# A helical minibinder on the surface of PhiA

The surface in question is a patch of strands and neighbouring loops on PhiA, a cell wall protein from fungi of the family Chaetomiaceae. It mixes nonpolar side chains, charged groups and exposed backbone. The binder, 76 residues in three helices, lays its first two helices across it.

Target sequence: MQLKVFLTLFAAAASAALLDDVPEAPRKLTLMALRSGAVFHPGIISASQNKLWLSLPADKLDAECQDGQQHTAATVYIQDGKLVLYGTGKADEGKEVPVQQFVVDRSGNGQGELNYYTQPADAPPPTGDLEVVGWEIDTSENLTFKGYNLIACPAADGSWAVWVNVDVQNPGGNEGCLGFVTRVEGNYVPVGCEYSGHP

Starting binder: DDDEIDELIQEIQELLQEARRNGGDPEEADEILILLFELGRAYRAYRRAHPDDDDDDEIREQIKEILQEVIEFLRQ

The two are predicted to dock like this:
Amino acid sequence: MQLKVFLTLFAAAASAALLDDVPEAPRKLTLMALRSGAVFHPGIISASQNKLWLSLPADKLDAECQDGQQHTAATVYIQDGKLVLYGTGKADEGKEVPVQQFVVDRSGNGQGELNYYTQPADAPPPTGDLEVVGWEIDTSENLTFKGYNLIACPAADGSWAVWVNVDVQNPGGNEGCLGFVTRVEGNYVPVGCEYSGHP
Amino acid sequence: DDDEIDELIQEIQELLQEARRNGGDPEEADEILILLFELGRAYRAYRRAHPDDDDDDEIREQIKEILQEVIEFLRQ
Repeated sequence: MQLKVFLTLFAAAASAALLDDVPEAPRKLTLMALRSGAVFHPGIISASQNKLWLSLPADKLDAECQDGQQHTAATVYIQDGKLVLYGTGKADEGKEVPVQQFVVDRSGNGQGELNYYTQPADAPPPTGDLEVVGWEIDTSENLTFKGYNLIACPAADGSWAVWVNVDVQNPGGNEGCLGFVTRVEGNYVPVGCEYSGHP
Repeated sequence: DDDEIDELIQEIQELLQEARRNGGDPEEADEILILLFELGRAYRAYRRAHPDDDDDDEIREQIKEILQEVIEFLRQ
């Protein structure tokens, strides 16, 4: 552990202008949905098509990962209160490295809608009703957004789309949604992936 | 203490990554990830209920035994 951190700091020190204050790298996490009695419990949370999912069918696990393998579990981290997908750190020639960051719409129109968007690292924060900051891990290792848990809404293929549970009945018009607690687990060998989505 | 369980979990994650490279069953990997989550959740809940019980914790030893069996299974 300490040797790997030490080698990382040496590599960063070669870029000396960037090392005035080197914070610890955020924990890389996988997410588990907990709701006793639900068909998805316990459920590994996946990311695809700008959303988080439970029970996503294998043919829809479409992230492109550095190891060339399929991973059911999305890997995330929290940085400055923002929830971020752990990416490859690479870009196509001539393009900036993308960042895939989550956005929440708690307004009456959004009703807790949770999406990620792929943007340049410097992209300005969203405006209007969209929120990016407020993700926390509590003392029980549960992930919340501004104190809210998440909620799973059934889709036609047997998967469940994940929203922020802002106490709206039938968010987005979806019937049969079930709230759940999101437990985090440390991912000590994280694999960077580019997750799918509509621009 | 907690460091030992974390080290076993890290080793299991490393073995799962190696199994993926060697064509291992992704459903089996998911089942093991779920087991790790359930063990971690149960252990943390026990620790919060019993903060003074550091070294004589029978639950802690049972968790370590399960994690060791998973490691042995993955090393085959």

All structures here are predicted, and every binding outcome is computed from them rather than measured. Each variant makes its replacements in the binder that is the running best at the time.

## Helices 1 and 2 against the strands and loops

What do Q10R in helix 1 and R41H in helix 2 do to the starting design?

Result: Predicted binding is stronger, and this variant becomes the running best. Binder Arg10 lies against target Tyr188, as the glutamine did. Binder Arg41 sat against target Leu34 and Arg183, bringing positive charges together, whereas the shorter, mostly neutral histidine only grazes Arg183. Relief of that repulsion is a plausible cause, though Q10R and a shift in pose may contribute.

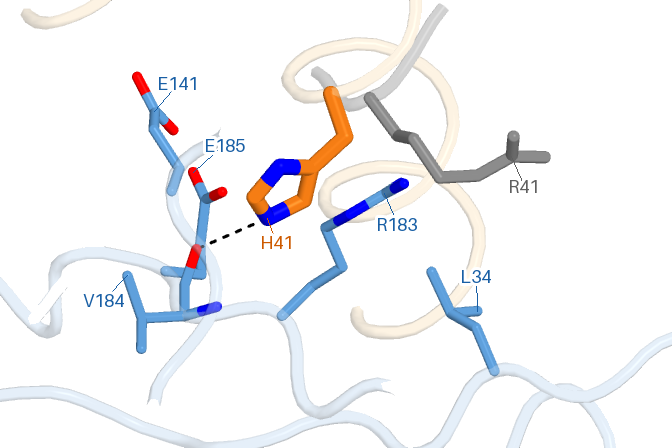
R41H near target Leu34, Arg183 and Glu185, with the old side chain gray, the new one orange and target residues blue. These views use one predicted model apiece and draw its polar contacts as dashes; the text goes by what most predictions agree on, which may be fewer bonds.

How does the binder respond to R20H in helix 1 with R44T in helix 2?

Result: It is predicted to bind worse, so the running best stands. Binder Arg20 reaches target Gln69 and His71, but histidine keeps only Gln69. Binder Arg44 touches target Glu141 and forms a salt bridge with Glu185, while threonine instead meets Ser140 and hydrogen-bonds to Arg183. The pose shifts and binder Phe37 and His41 gain contacts, apparently too little to make up for the arginines.

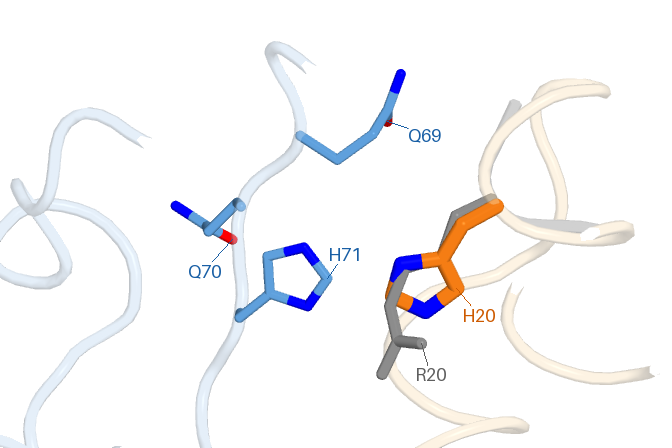
R20H beside target Gln69, Gln70 and His71.

What follows from I9Q in helix 1 and R48G in helix 2?

Result: Predicted affinity decreases, and neither replacement is kept. Binder Ile9 rests against target Tyr188, which the polar glutamine hardly reaches. Position 48 has no consistent target contact before or after. Lost nonpolar packing could be responsible, as could glycine's tendency to loosen a helix.

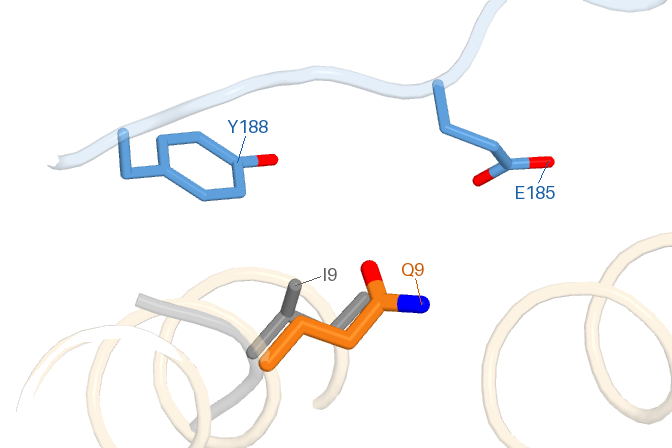
I9Q with target Glu185 and Tyr188.

What about R20Q together with R44M?

Result: The variant is predicted to bind worse and is set aside. In a shifted pose, binder Gln20 keeps target Gln69 and hydrogen-bonds to the Gln70 backbone, but loses His71. Binder Met44 touches target Ser140 and, being uncharged, cannot keep the salt bridge to Glu185. Both variants at these positions suggest that arginine's reach or charge matters, without showing at which one.

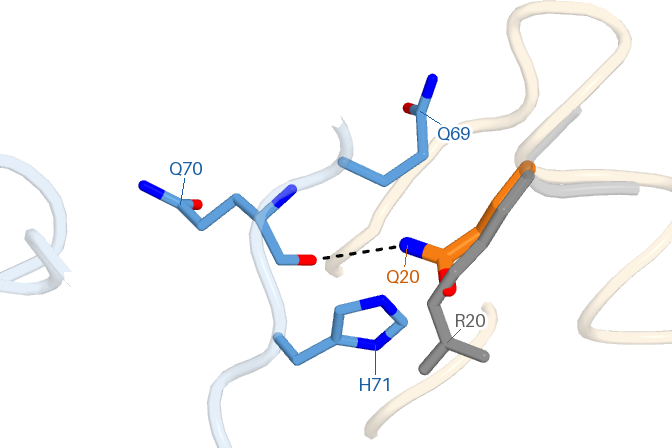
R20Q near target Gln69, Gln70 and His71, with the old binder laid onto the new pose.

How do E38D and R48F, both in helix 2, affect binding?

Result: Predicted binding is far weaker, and the running best is unchanged. Beforehand, binder Glu38 only brushes target Pro42 and Arg48 makes no regular contact. The variant cannot be placed reliably on the target, and such sparse contacts do not explain why.

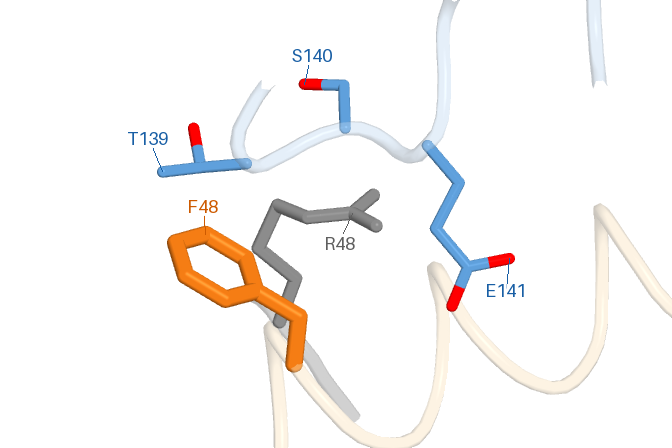
R48F near target Thr139, Ser140 and Glu141, with the variant laid onto the earlier pose.

## On and away from the contact face

What happens with I12V in helix 1 and I66K in helix 3?

Result: The binder is predicted to bind better, and both replacements carry forward. Neither position stays in touch with the target, before or after, so contacts offer no explanation. An indirect effect on how the helices sit together is possible.

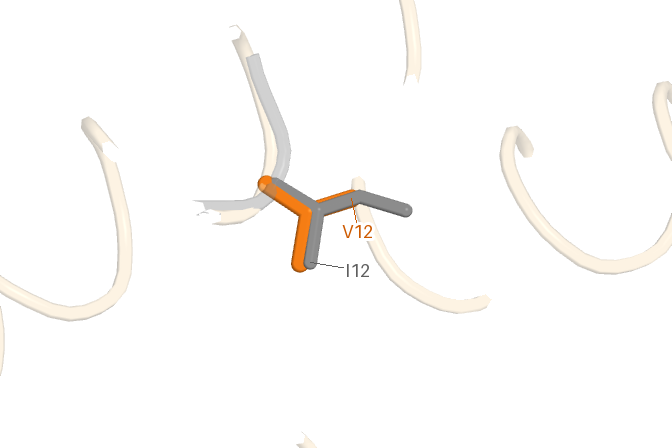
I12V, with no target residue close enough to be drawn.

How does helix 2 take P26D with F37L?

Result: Predicted affinity decreases sharply, and the variant is dropped. Binder Pro26 just skims target Gln70, while Phe37 lies on the strand residues Met32 and Arg183. No trustworthy pose emerges for the variant. Leucine may fail to cover the surface that the flat ring does, although losing the proline could also matter.

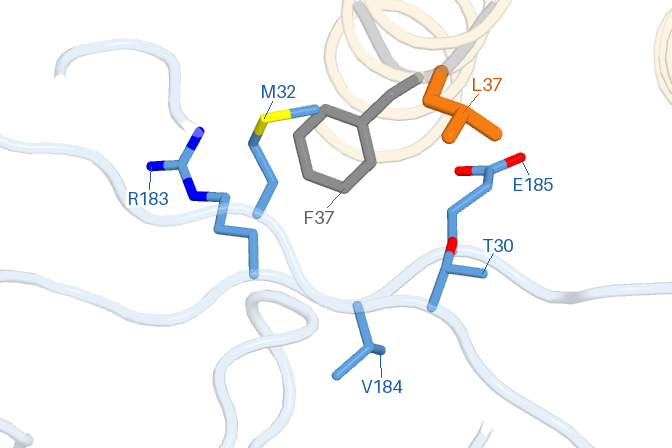
F37L by target Met32, Arg183 and Glu185, with the variant laid onto the earlier pose.

What comes of D6E and Q17N, both in helix 1?

Result: Predicted affinity increases, making this the running best. Binder Glu6 hydrogen-bonds to target Tyr188, as the aspartate did. Binder Asn17 keeps the glutamine's hydrogen bond to the target Val189 backbone but no longer nestles against that residue, and binder Gln13 loses its packing against Tyr188. The altered side-chain lengths might suit the hydrogen bonds better, but the contacts themselves do not account for the gain.

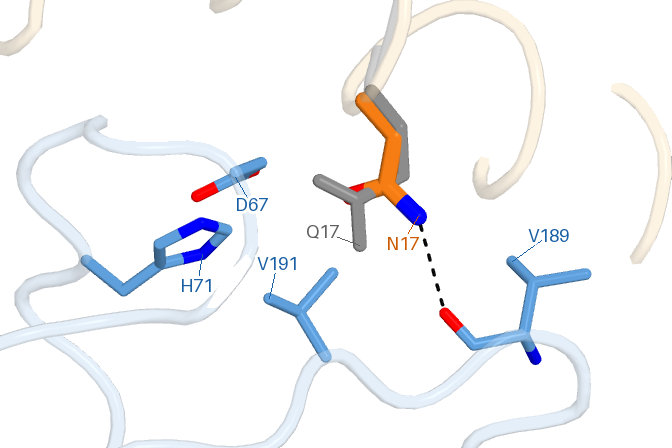
Q17N among target His71, Val189 and Val191.

What is the effect of H50N and D54P, in the binder's loop after helix 2?

Result: The variant is predicted to bind far worse and is not kept. Neither original residue holds a contact with the target, yet the variant's placement becomes uncertain. Contacts cannot explain this; proline's restricted backbone may disturb the loop.

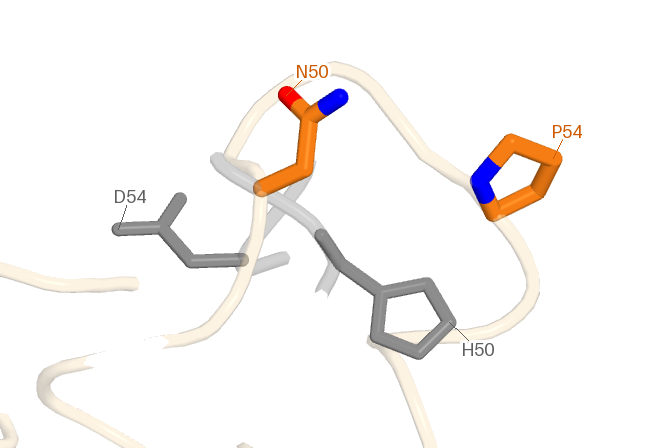
H50N and D54P, with the variant laid onto the earlier pose and no target residue close enough to be drawn.

## Helix 2 over the strands, and positions around it

How does F37Y fare alongside D56A in the binder's loop?

Result: Predicted binding is much weaker, so the running best stays. Binder Phe37 now covers target Thr30, Leu31, Met32 and Glu185, while Asp56 has no lasting target contact. The variant lacks a dependable pose, and this pair alone cannot show which replacement is responsible.

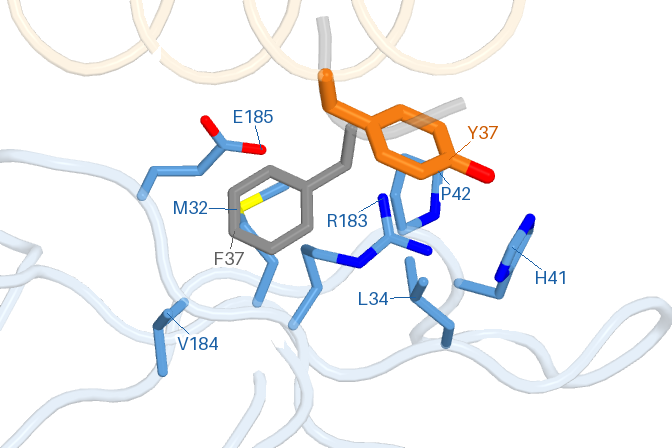
F37Y near target Met32, Arg183 and Glu185.

And F37Y with V70I in helix 3?

Result: Predicted affinity is about the same, and the running best is retained. Binder Tyr37 still lies over target Met32 and Glu185. It loses Leu31 and trades packing against Thr30 for a hydrogen bond to it. Binder position 70 stays out of the interface. Tyrosine therefore seems tolerated, which points to D56A, alone or in combination, in the previous variant's decline.

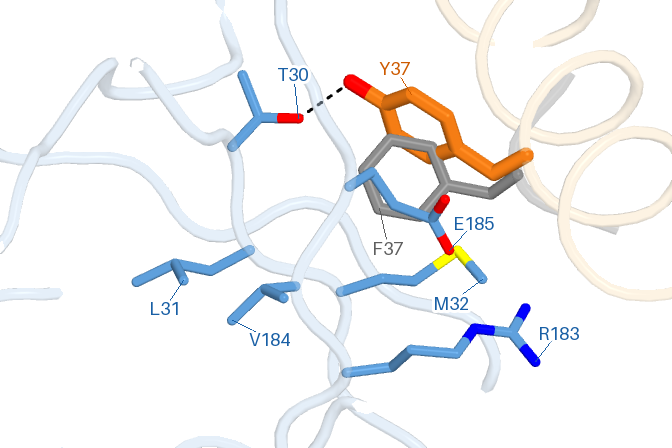
F37Y with target Thr30, Leu31, Met32 and Glu185.

What do R10D in helix 1 and E38D in helix 2 bring?

Result: There is a large decrease in predicted affinity, and both are discarded. The original binder Arg10 leans on target Tyr188, and Glu38 grazes Pro42; the variant has no reliable pose. Aspartate is probably too short to lie along the tyrosine as glutamine and arginine do. However, E38D has now appeared in two steep declines, and aspartate's poor fit in helices could contribute to both.

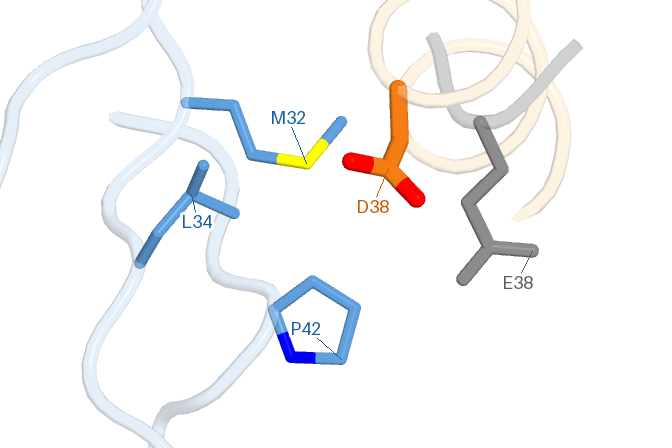
E38D near target Met32, Leu34 and Pro42, with the variant laid onto the earlier pose.

Where does E14K in helix 1, paired with F37Y, leave the binder?

Result: Predicted binding is essentially unchanged, and the variant is not adopted. Binder Glu14 rests against target Val189, which lysine only brushes. Binder Tyr37 again hydrogen-bonds to target Thr30 and covers Met32 and Glu185. The charge at position 14 appears to matter little.

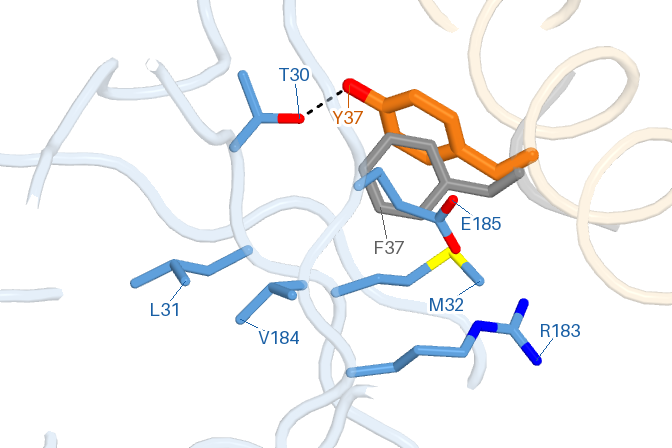
F37Y over target Thr30, Met32 and Glu185.

What happens when helix 2 carries P26R and F37K?

Result: The binder is predicted to bind much worse, leaving the running best in place. The variant removes binder Pro26, at the edge of target Gln70, and the Phe37 ring from the strands, and its pose is unresolved. A flexible, charged lysine is probably a poor match for target Met32, though the proline's loss again clouds the reading.

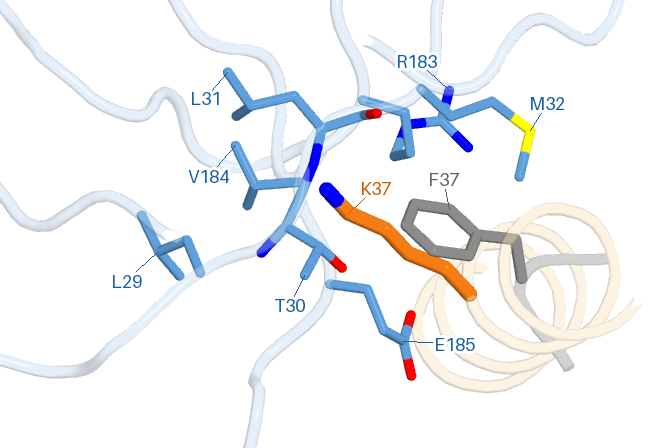
F37K by target Thr30, Met32 and Arg183, with the variant laid onto the earlier pose.

What about D30P with F37M, also in helix 2?

Result: Predicted binding is far weaker, and neither replacement carries forward. Binder Asp30 sits against target Ile44 and Thr72 and hydrogen-bonds to the latter; the variant cannot be positioned with any certainty. Proline cannot make that side-chain bond and may distort the helix, while methionine lacks the flat face that Phe37 lays on the strands. Either could account for the drop.

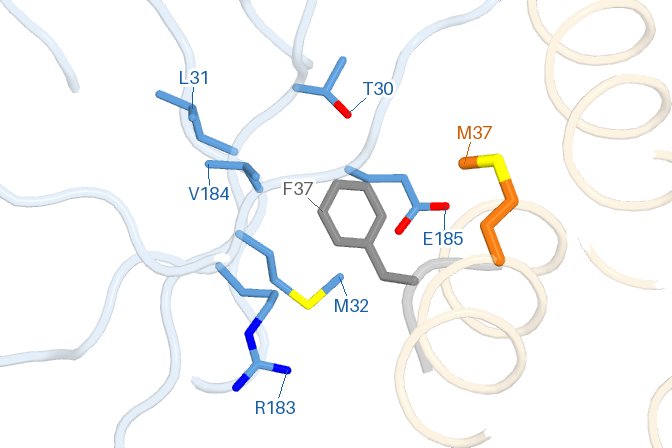
F37M near target Thr30, Met32 and Glu185, with the variant laid onto the earlier pose.

## The whole interface

The best design overall carries D6E, Q10R, I12V, Q17N, R41H and I66K. It is predicted to bind far better than the start, and its interface is modelled with confidence.

Final binder: DDDEIEELIREVQELLNEARRNGGDPEEADEILILLFELGHAYRAYRRAHPDDDDDDEIREQIKEKLQEVIEFLRQ

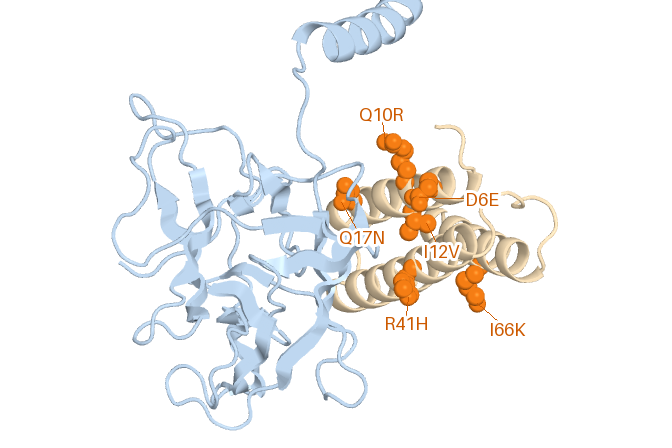
The final complex, with the target pale blue, the binder pale orange and side chains that differ from the start as orange spheres.

On helix 1, the predictions favor side chains that engage the target loop around Tyr188 and Val189. Binder Glu6 hydrogen-bonds to Tyr188 and the long Arg10 lies along it, while position 9 seems better left nonpolar. The amides of binder Gln13 and Asn17 bond to target backbone, the first at Gly186 and Tyr188, the second at Val189. Binder Arg20 reaches target Gln69 and His71.

On helix 2, they favor an aromatic ring, phenylalanine or tyrosine, at position 37 over target Met32 and Glu185. Binder Asp30 hydrogen-bonds to target Thr72, and the nonpolar Leu33 and Ile34 cover target Ile44. Charges should suit their neighbours: the mostly neutral binder His41 hydrogen-bonds to target Arg183 in the final model, and binder Arg44 pairs with target Glu185.

The predictions argue against a positive charge facing target Arg183, a nonaromatic residue at binder position 37, aspartate at 10 or 38, and giving up the arginines at 20 and 44 together. They also suggest caution with proline or glycine in helix 2 and with changes to the loop after it. Because replacements came in pairs, each preference for a single position remains an inference.